The target is an exosome protein from Methanosarcinales.

Target sequence: MIHYIHLRTIAQATEDPEKVRSALKLLLPPPGQLAKKDSITVHETVTTGYHGNSIIVMEAELKKNKDCQYVVDRITEHLGPAGISQLAAELPQRVDDDCTLYIRFNKQEAYLGKLMTTTKSDSILVRIKIKAYPARADKAIQVALSLLGEGD

Starting minibinder sequence: QRVDDPRRYLVGGKLSARGLDLLDRLEMELLRQGRADNADAFDQLLAQYISRPEIAAVFRRQFEPRRRRAAQ

Backbone model:
């Protein structure tokens, strides 16, 4: 049902990178539950801003079905029935014509072990590339509903 | 492919989820250049993706809080 999942977040210059990394890891399969060793690609890019401030862009990419399913299960587990129902109602705004589902989570709540959706840009972005046949947004929404346990 | 439907960038007068992802990527590029506080630099990058003035205006409006934070 999923081609891949991409996650992205930023450690601002004023933030502890370890806390931001921990927040990102809340969504990721732990090493003992990976589909295989190194099945997840994780990388960090350090940039230096004009005033000497550094930010760290943290990204993870998951392509194996088991790893992608783990991320979806973490999301649905943490959202609970009410959160799942809310997300399902928002799918028309969250799924684009490339069959990509976008979900943003609050960084501070994720560091505290909670997944709370947010509209803020300072977030953990989750992009889920959905397998839809044909590859249309309405079909991708149907698959996303299934992923959420809201199908039919 | 190479053609995004410009209307997929807006929902209800605000950036769609796809639009917000693009806005993030443009900000990240400006941070790499050390120009994240520069509105003209943002306009130059934005023009590579968005040609329609009404859509570009929404991007500028939603970029402004980020620009102001970078300027502090």
């Amino acid at each position: 049902m999923i081609h891949y999942i991409h996650l992205r977040t930023i450690a601002q210059a004023t933030e502890d990178p370890e806390k931001v990394r921990s927040a990102l890891k809340l969504l990721l399969p732990p090493p003992g539950q990976l589909a295989k060793k190194d099945s997840i690609t994780v990388h960090e890019t350090v940039t230096t801003g004009y005033h000497g401030n550094s930010i760290i862009v943290m990204e993870a990419e998951l392509k194996k079905n088991k790893d992608c399913q783990y991320v979806v299960d973490r999301i649905t587990e943490h959202l609970g029935p009410a959160g799942i129902s809310q997300l399902a109602a928002e799918l028309p705004q969250r799924v684009d014509d490339d069959c990509t589902l976008y979900i943003r989570f609050n960084k501070q709540e994720a560091y505290l072990g909670k997944l709370m959706t947010t509209t803020k840009s300072d977030s953990i972005l989750v992009r889920i590339k959905i397998k839809a046949y044909p590859a249309r947004a309405d079909k991708a929404i149907q698959v996303a509903l299934s992923l959420l346990g809201e199908g039919d | 492919q190479r053609v995004d439907d410009p209307r997929r960038y807006l929902v209800g007068g605000k950036l769609s989820a796809r639009g917000l992802d693009l806005l993030d990527r443009l900000e990240m590029e400006l941070l790499r250049q050390g120009r994240a506080d520069n509105a003209d630099a943002f306009d130059q990058l934005l023009a590579q993706y968005i040609s329609r003035p009404e859509i570009a205006a929404v991007f500028r409006r939603q970029f402004e809080p980020r620009r102001r934070r970078a300027a502090q």

Every complex described here is a computed model, and every binding outcome is a prediction drawn from such models, not a measurement.

What happens with tyrosine in place of the binder's Arg66, a helix 3 residue that only grazes target Ser121? Predicted binding is weaker, and the starting design remains the parent. The mutant cannot be placed reliably on the target, and so slight an original contact does little to explain why.

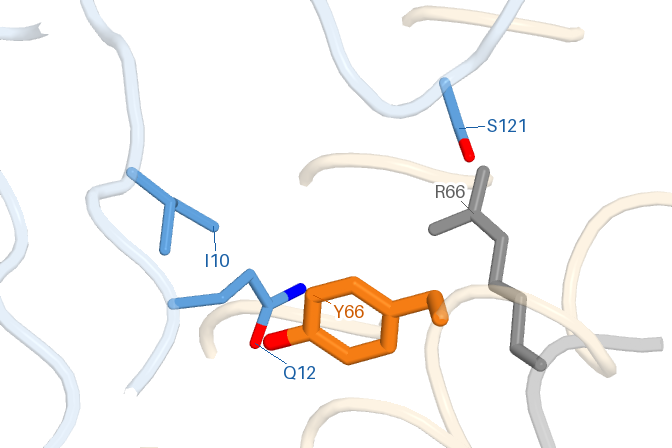
Tyrosine (orange) in place of binder Arg66 (gray), with target Ile10, Gln12 and Ser121 in blue. In every panel, a dashed line is a polar contact in that particular model; the discussion ignores those that don't recur across predictions.

Binder Arg8, in a loop, rests against target Asp97, while binder Leu20, in helix 1, brushes target Arg104. How does a mutant fare with glutamate in place of Arg8 and glycine in place of Leu20? It ranks far worse, and its binding mode is uncertain. Glutamate may be repelled by the aspartate and glycine may loosen the helix, but their effects cannot be separated.

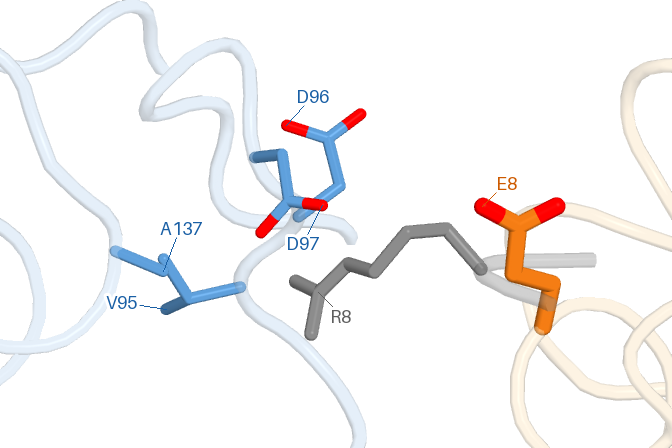
Glutamate in place of binder Arg8, near target Val95, Asp96 and Asp97.

In helix 1, binder Arg18 forms salt bridges with target Asp96 and Asp98. What follows from tryptophan in place of Arg18, together with threonine in place of binder Arg66, beside target Ser121? The mutant is a poorer predicted binder, with no dependable placement. Tryptophan cannot form salt bridges, a plausible cost, although the threonine may also contribute.

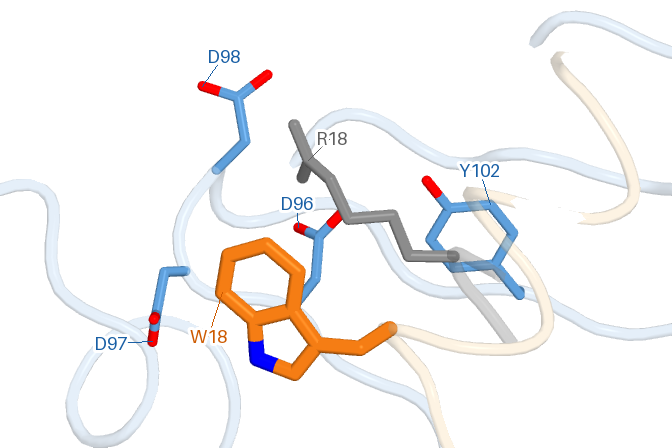
Tryptophan in place of binder Arg18, with target Asp96, Asp98 and Tyr102.

The binder's loop residue Val11 has no lasting contact with the target. What does arginine in place of Val11 do? Predicted affinity rises, and this mutant becomes the parent. Arg11 lies against target Gln93, and binder Arg8 gains a salt bridge with target Asp98. The longer side chain probably reaches a polar surface that valine cannot.

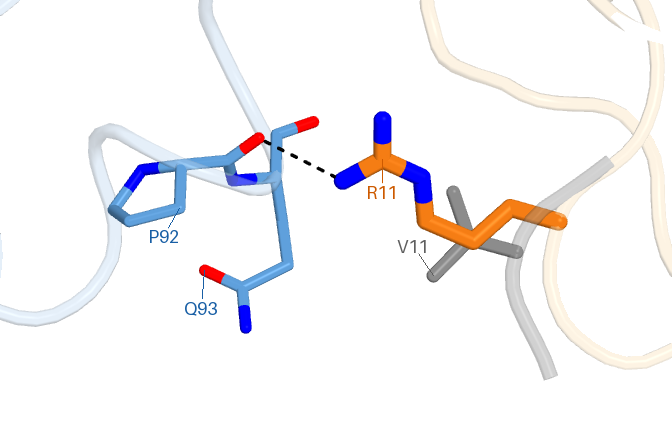
Arginine in place of binder Val11, with target Pro92 and Gln93.

Arg25 in the binder's helix 1 sits near another positive charge, target Arg8. What is the effect of leucine in place of Arg25? The mutation is predicted to be deleterious, so the parent stands. Leucine makes only glancing contact with target Arg8. Removing a repulsion might be expected to help, and the contacts do not explain the result.

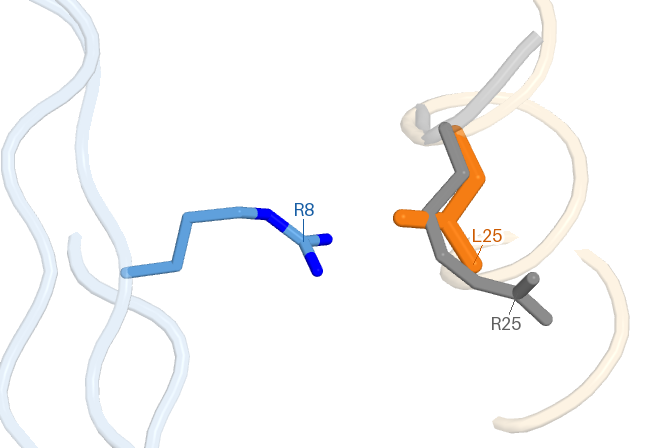
Leucine in place of binder Arg25, beside target Arg8.

In this parent, binder Leu20 leans on target Arg104. How does phenylalanine in place of Leu20 compare? Predicted binding is much weaker, and the model settles on no clear arrangement. A bulky, rigid ring may fit poorly in the space that leucine occupies.

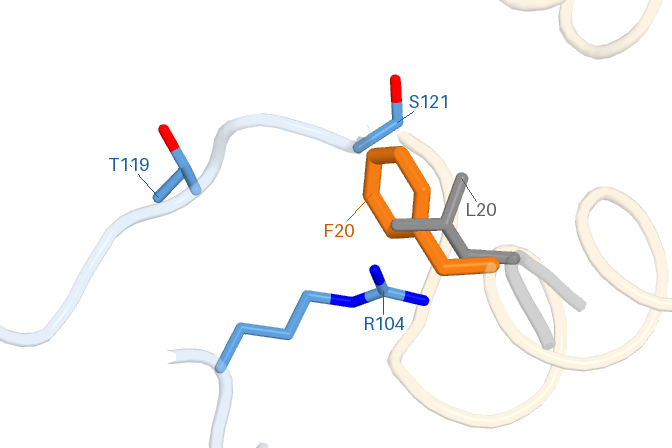
Phenylalanine in place of binder Leu20, with target Arg104, Thr119 and Ser121.

What about aspartate in place of binder Met28, which extends from helix 1 to touch target Arg8 and Val57? This mutant ranks far worse and has no trustworthy docked position. Despite the nearby arginine, a short, charged side chain is probably costly to bury against the nonpolar valine.

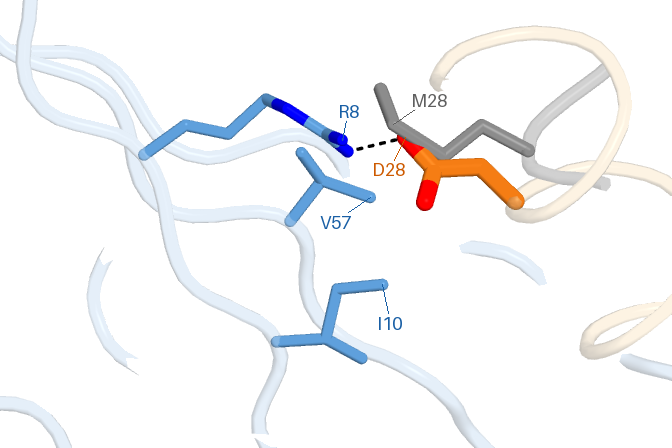
Aspartate in place of binder Met28, with target Arg8, Ile10 and Val57.

Binder Arg25 still lies near target Arg8, and binder Ala70, in helix 3, has no stable partner. What comes of leucine in place of Arg25 combined with arginine in place of Ala70? The mutant is a better predicted binder, and both mutations pass into the new parent. Arg70 hydrogen-bonds to target Gln12, while Leu25 just brushes target Arg8. Binder Asp21 gains a salt bridge with target Arg127, and binder Leu20 eases away from target Arg104. Since Leu25 alone ranks worse, Arg70 appears to supply the gain, perhaps by anchoring helix 3.

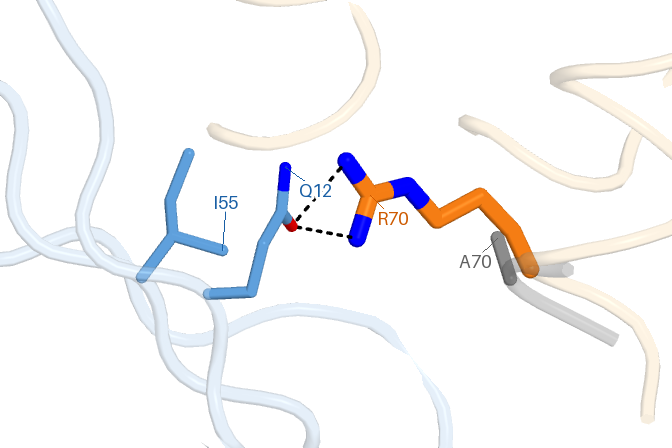
Arginine in place of binder Ala70, with target Gln12 and Ile55.

Binder Arg8 now lies against target Asp97 and forms a salt bridge with it. How does lysine in place of this arginine fare? Predicted affinity falls sharply, and the parent is kept. Lysine holds no persistent contact with the target. Charge alone seems insufficient here, and arginine's longer reach and broad, hydrogen-bonding guanidinium group probably matter.

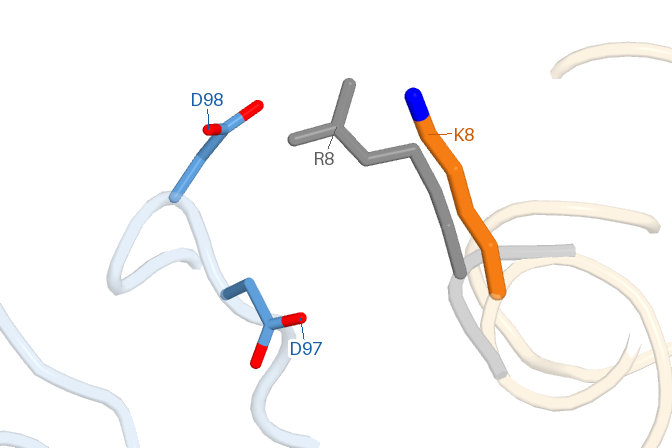
Lysine in place of binder Arg8, with target Asp97 and Asp98.

Binder Arg18 pairs with target Asp96 and Asp98 and also touches target Tyr102. What does glutamine in place of Arg18 bring? The result is a far poorer predicted binder whose position is unresolved. Glutamine can donate hydrogen bonds, but it is shorter and uncharged, so it likely cannot hold the two carboxylates.

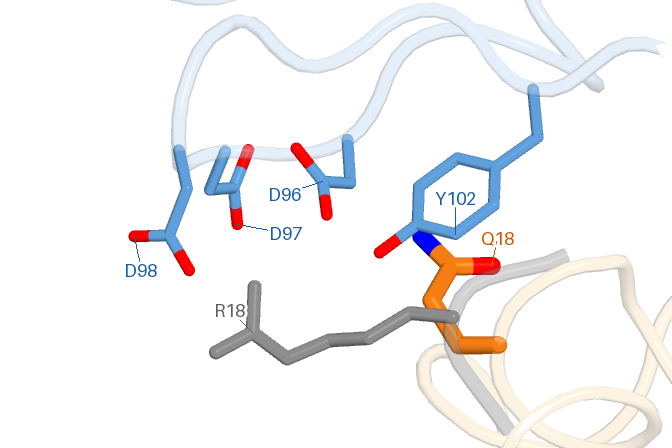
Glutamine in place of binder Arg18, with target Asp96, Asp98 and Tyr102.

Starting from those same contacts, what happens with glutamate in place of binder Arg18? The mutation is predicted to be strongly deleterious, and no convincing complex emerges. Besides giving up the salt bridges, it would point a negative charge at the target's run of aspartates, which presumably repels it.

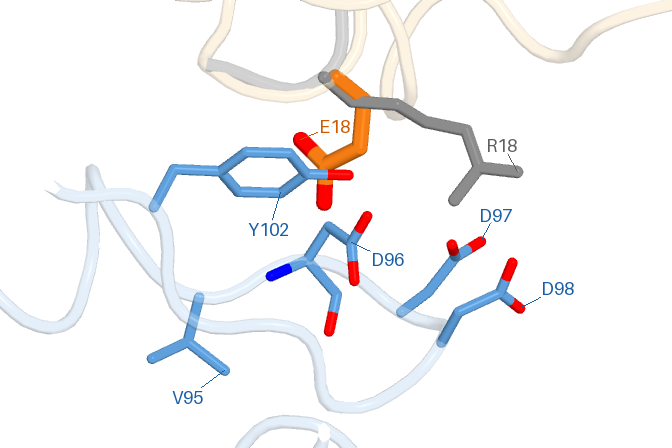
Glutamate in place of binder Arg18, overlaid on the parent's pose, with target Asp96, Asp97, Asp98 and Tyr102.

What is the outcome with leucine in place of binder Arg8, the salt-bridge partner of target Asp97? Predicted binding is far weaker, with the binder's placement left in doubt. A nonpolar side chain offers an aspartate neither charge nor hydrogen bonds. Taken with the lysine mutant, this suggests a specific preference for arginine.

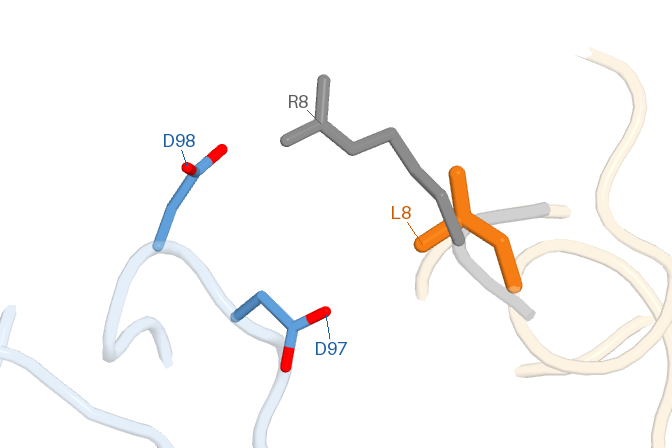
Leucine in place of binder Arg8, with target Asp97 and Asp98.

In the binder's helix 3, Glu64 makes no regular target contact, and Arg70 hydrogen-bonds to target Gln12. How does alanine in place of each affect the design? It ranks far worse and yields no reliable pose. Loss of the hydrogen bond is a likely cause, consistent with the earlier gain from Arg70, but a role for Glu64 cannot be excluded.

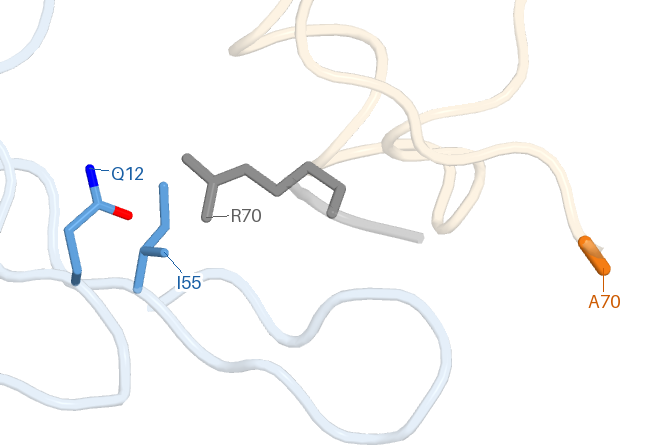
Alanine in place of binder Arg70, overlaid on the parent's pose, with target Gln12 and Ile55.

On helix 1, binder Leu20 lightly touches target Arg104, and binder Asp24 forms salt bridges with target Arg8 and Arg104. What results from asparagine in place of Leu20 and serine in place of Asp24? Predicted affinity falls steeply, and the modeled arrangement is unreliable. Serine cannot balance the two arginines, which may account for much of the loss, though neither mutation is tried alone.

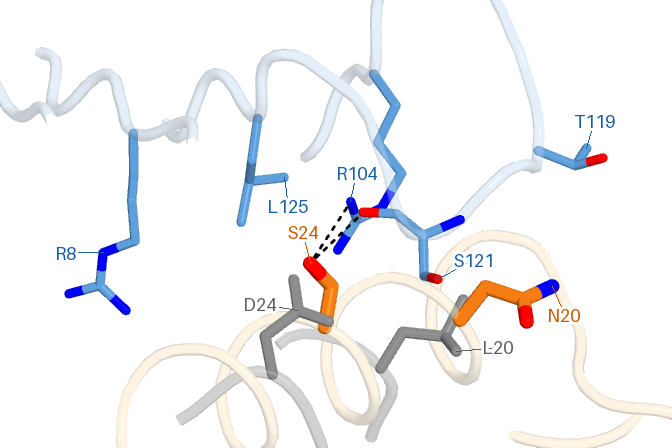
Serine in place of binder Asp24 and asparagine in place of binder Leu20, with target Arg8, Arg104 and Leu125.

Binder Ala17, in helix 1, sits against target Tyr102, and binder Asp37, in a loop, against target Tyr50. What happens with glycine in place of Ala17 and asparagine in place of Asp37? The pair is predicted to be highly deleterious and is not kept. The binder shifts: Gly17 only skims target Tyr102 and Arg104, and Asn37 has no consistent partner. Binder Arg18 and Asp21 lose their packing against target Tyr102, and binder Arg8 loses its salt bridge to target Asp97. Binder Arg11 takes up that bridge and hydrogen-bonds to the backbone of target Val95, while the backbone of binder Leu15 bonds to target Gln93. These new links apparently cannot make up for the lost fit around the tyrosines, and either mutation could be responsible.

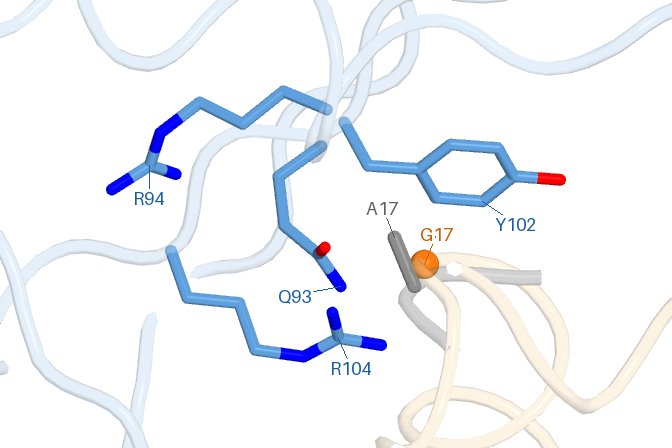
Glycine in place of binder Ala17, with target Gln93, Tyr102 and Arg104.

Binder Met28 now contacts target Arg8, Ile10 and Val57. How does isoleucine in place of Met28 compare? Predicted binding is stronger, and the mutation is carried forward. Ile28 nestles against target Ile10 and Val57, while binder Leu20 settles onto target Arg104 and binder Leu25 onto target Arg8. A compact, less flexible hydrophobic side chain may suit this patch and let helix 1 sit more snugly.

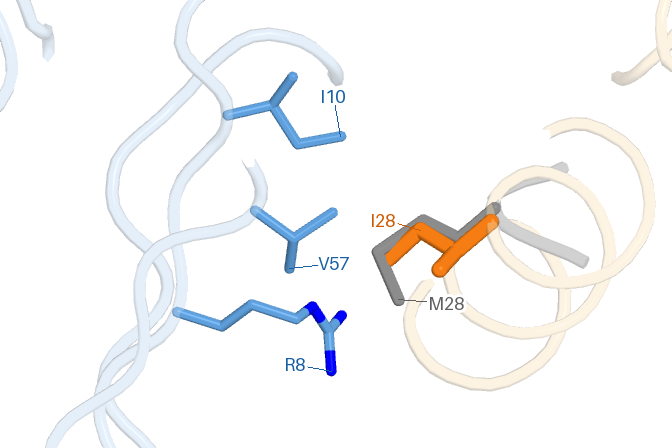
Isoleucine in place of binder Met28, with target Arg8, Ile10 and Val57.

This last mutant, carrying Arg11, Leu25, Ile28 and Arg70, is the best design overall. It ranks far better than the starting design, and its interface is predicted with confidence.

Final binder sequence: QRVDDPRRYLRGGKLSARGLDLLDLLEIELLRQGRADNADAFDQLLAQYISRPEIAAVFRRQFEPRRRRRAQ

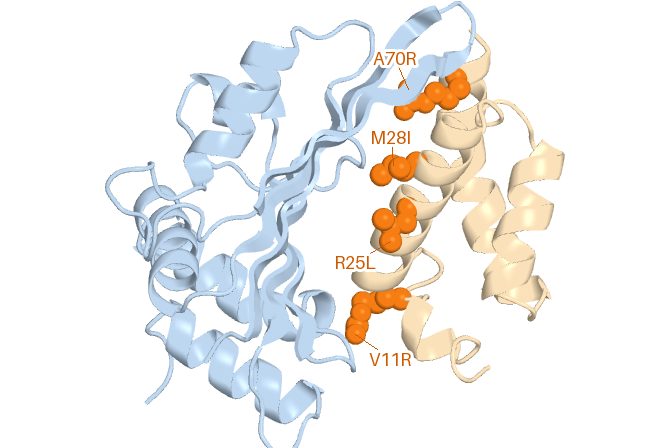
The whole final complex, with the target pale blue, the binder pale orange and the side chains that differ from the start as orange spheres.

Against this target, the predictions favor a binder whose helix 1 and nearby loop match two oppositely charged patches. Arginines at binder positions 8 and 18 meet target Asp96, Asp97 and Asp98, while aspartates at binder positions 21 and 24 meet target Arg8, Arg104 and Arg127. Aliphatic side chains supply the packing: binder Ala17 against target Tyr102, binder Leu20 against target Arg104, binder Ile28 against target Ile10 and Val57, and binder Leu31 against target Ile55. Arginines at binder positions 11 and 70 extend the interface to target Gln93 and Gln12, respectively, and binder Asp37 engages target Tyr50.

Within the binder, the predictions disfavor replacing Arg8, even with lysine, removing or reversing the charge of Arg18, and putting phenylalanine at position 20 or aspartate at position 28. Leucine at position 25 is supported only alongside Arg70. Ala17, Asp24 and Asp37 also seem best retained, although that evidence comes only from double mutants.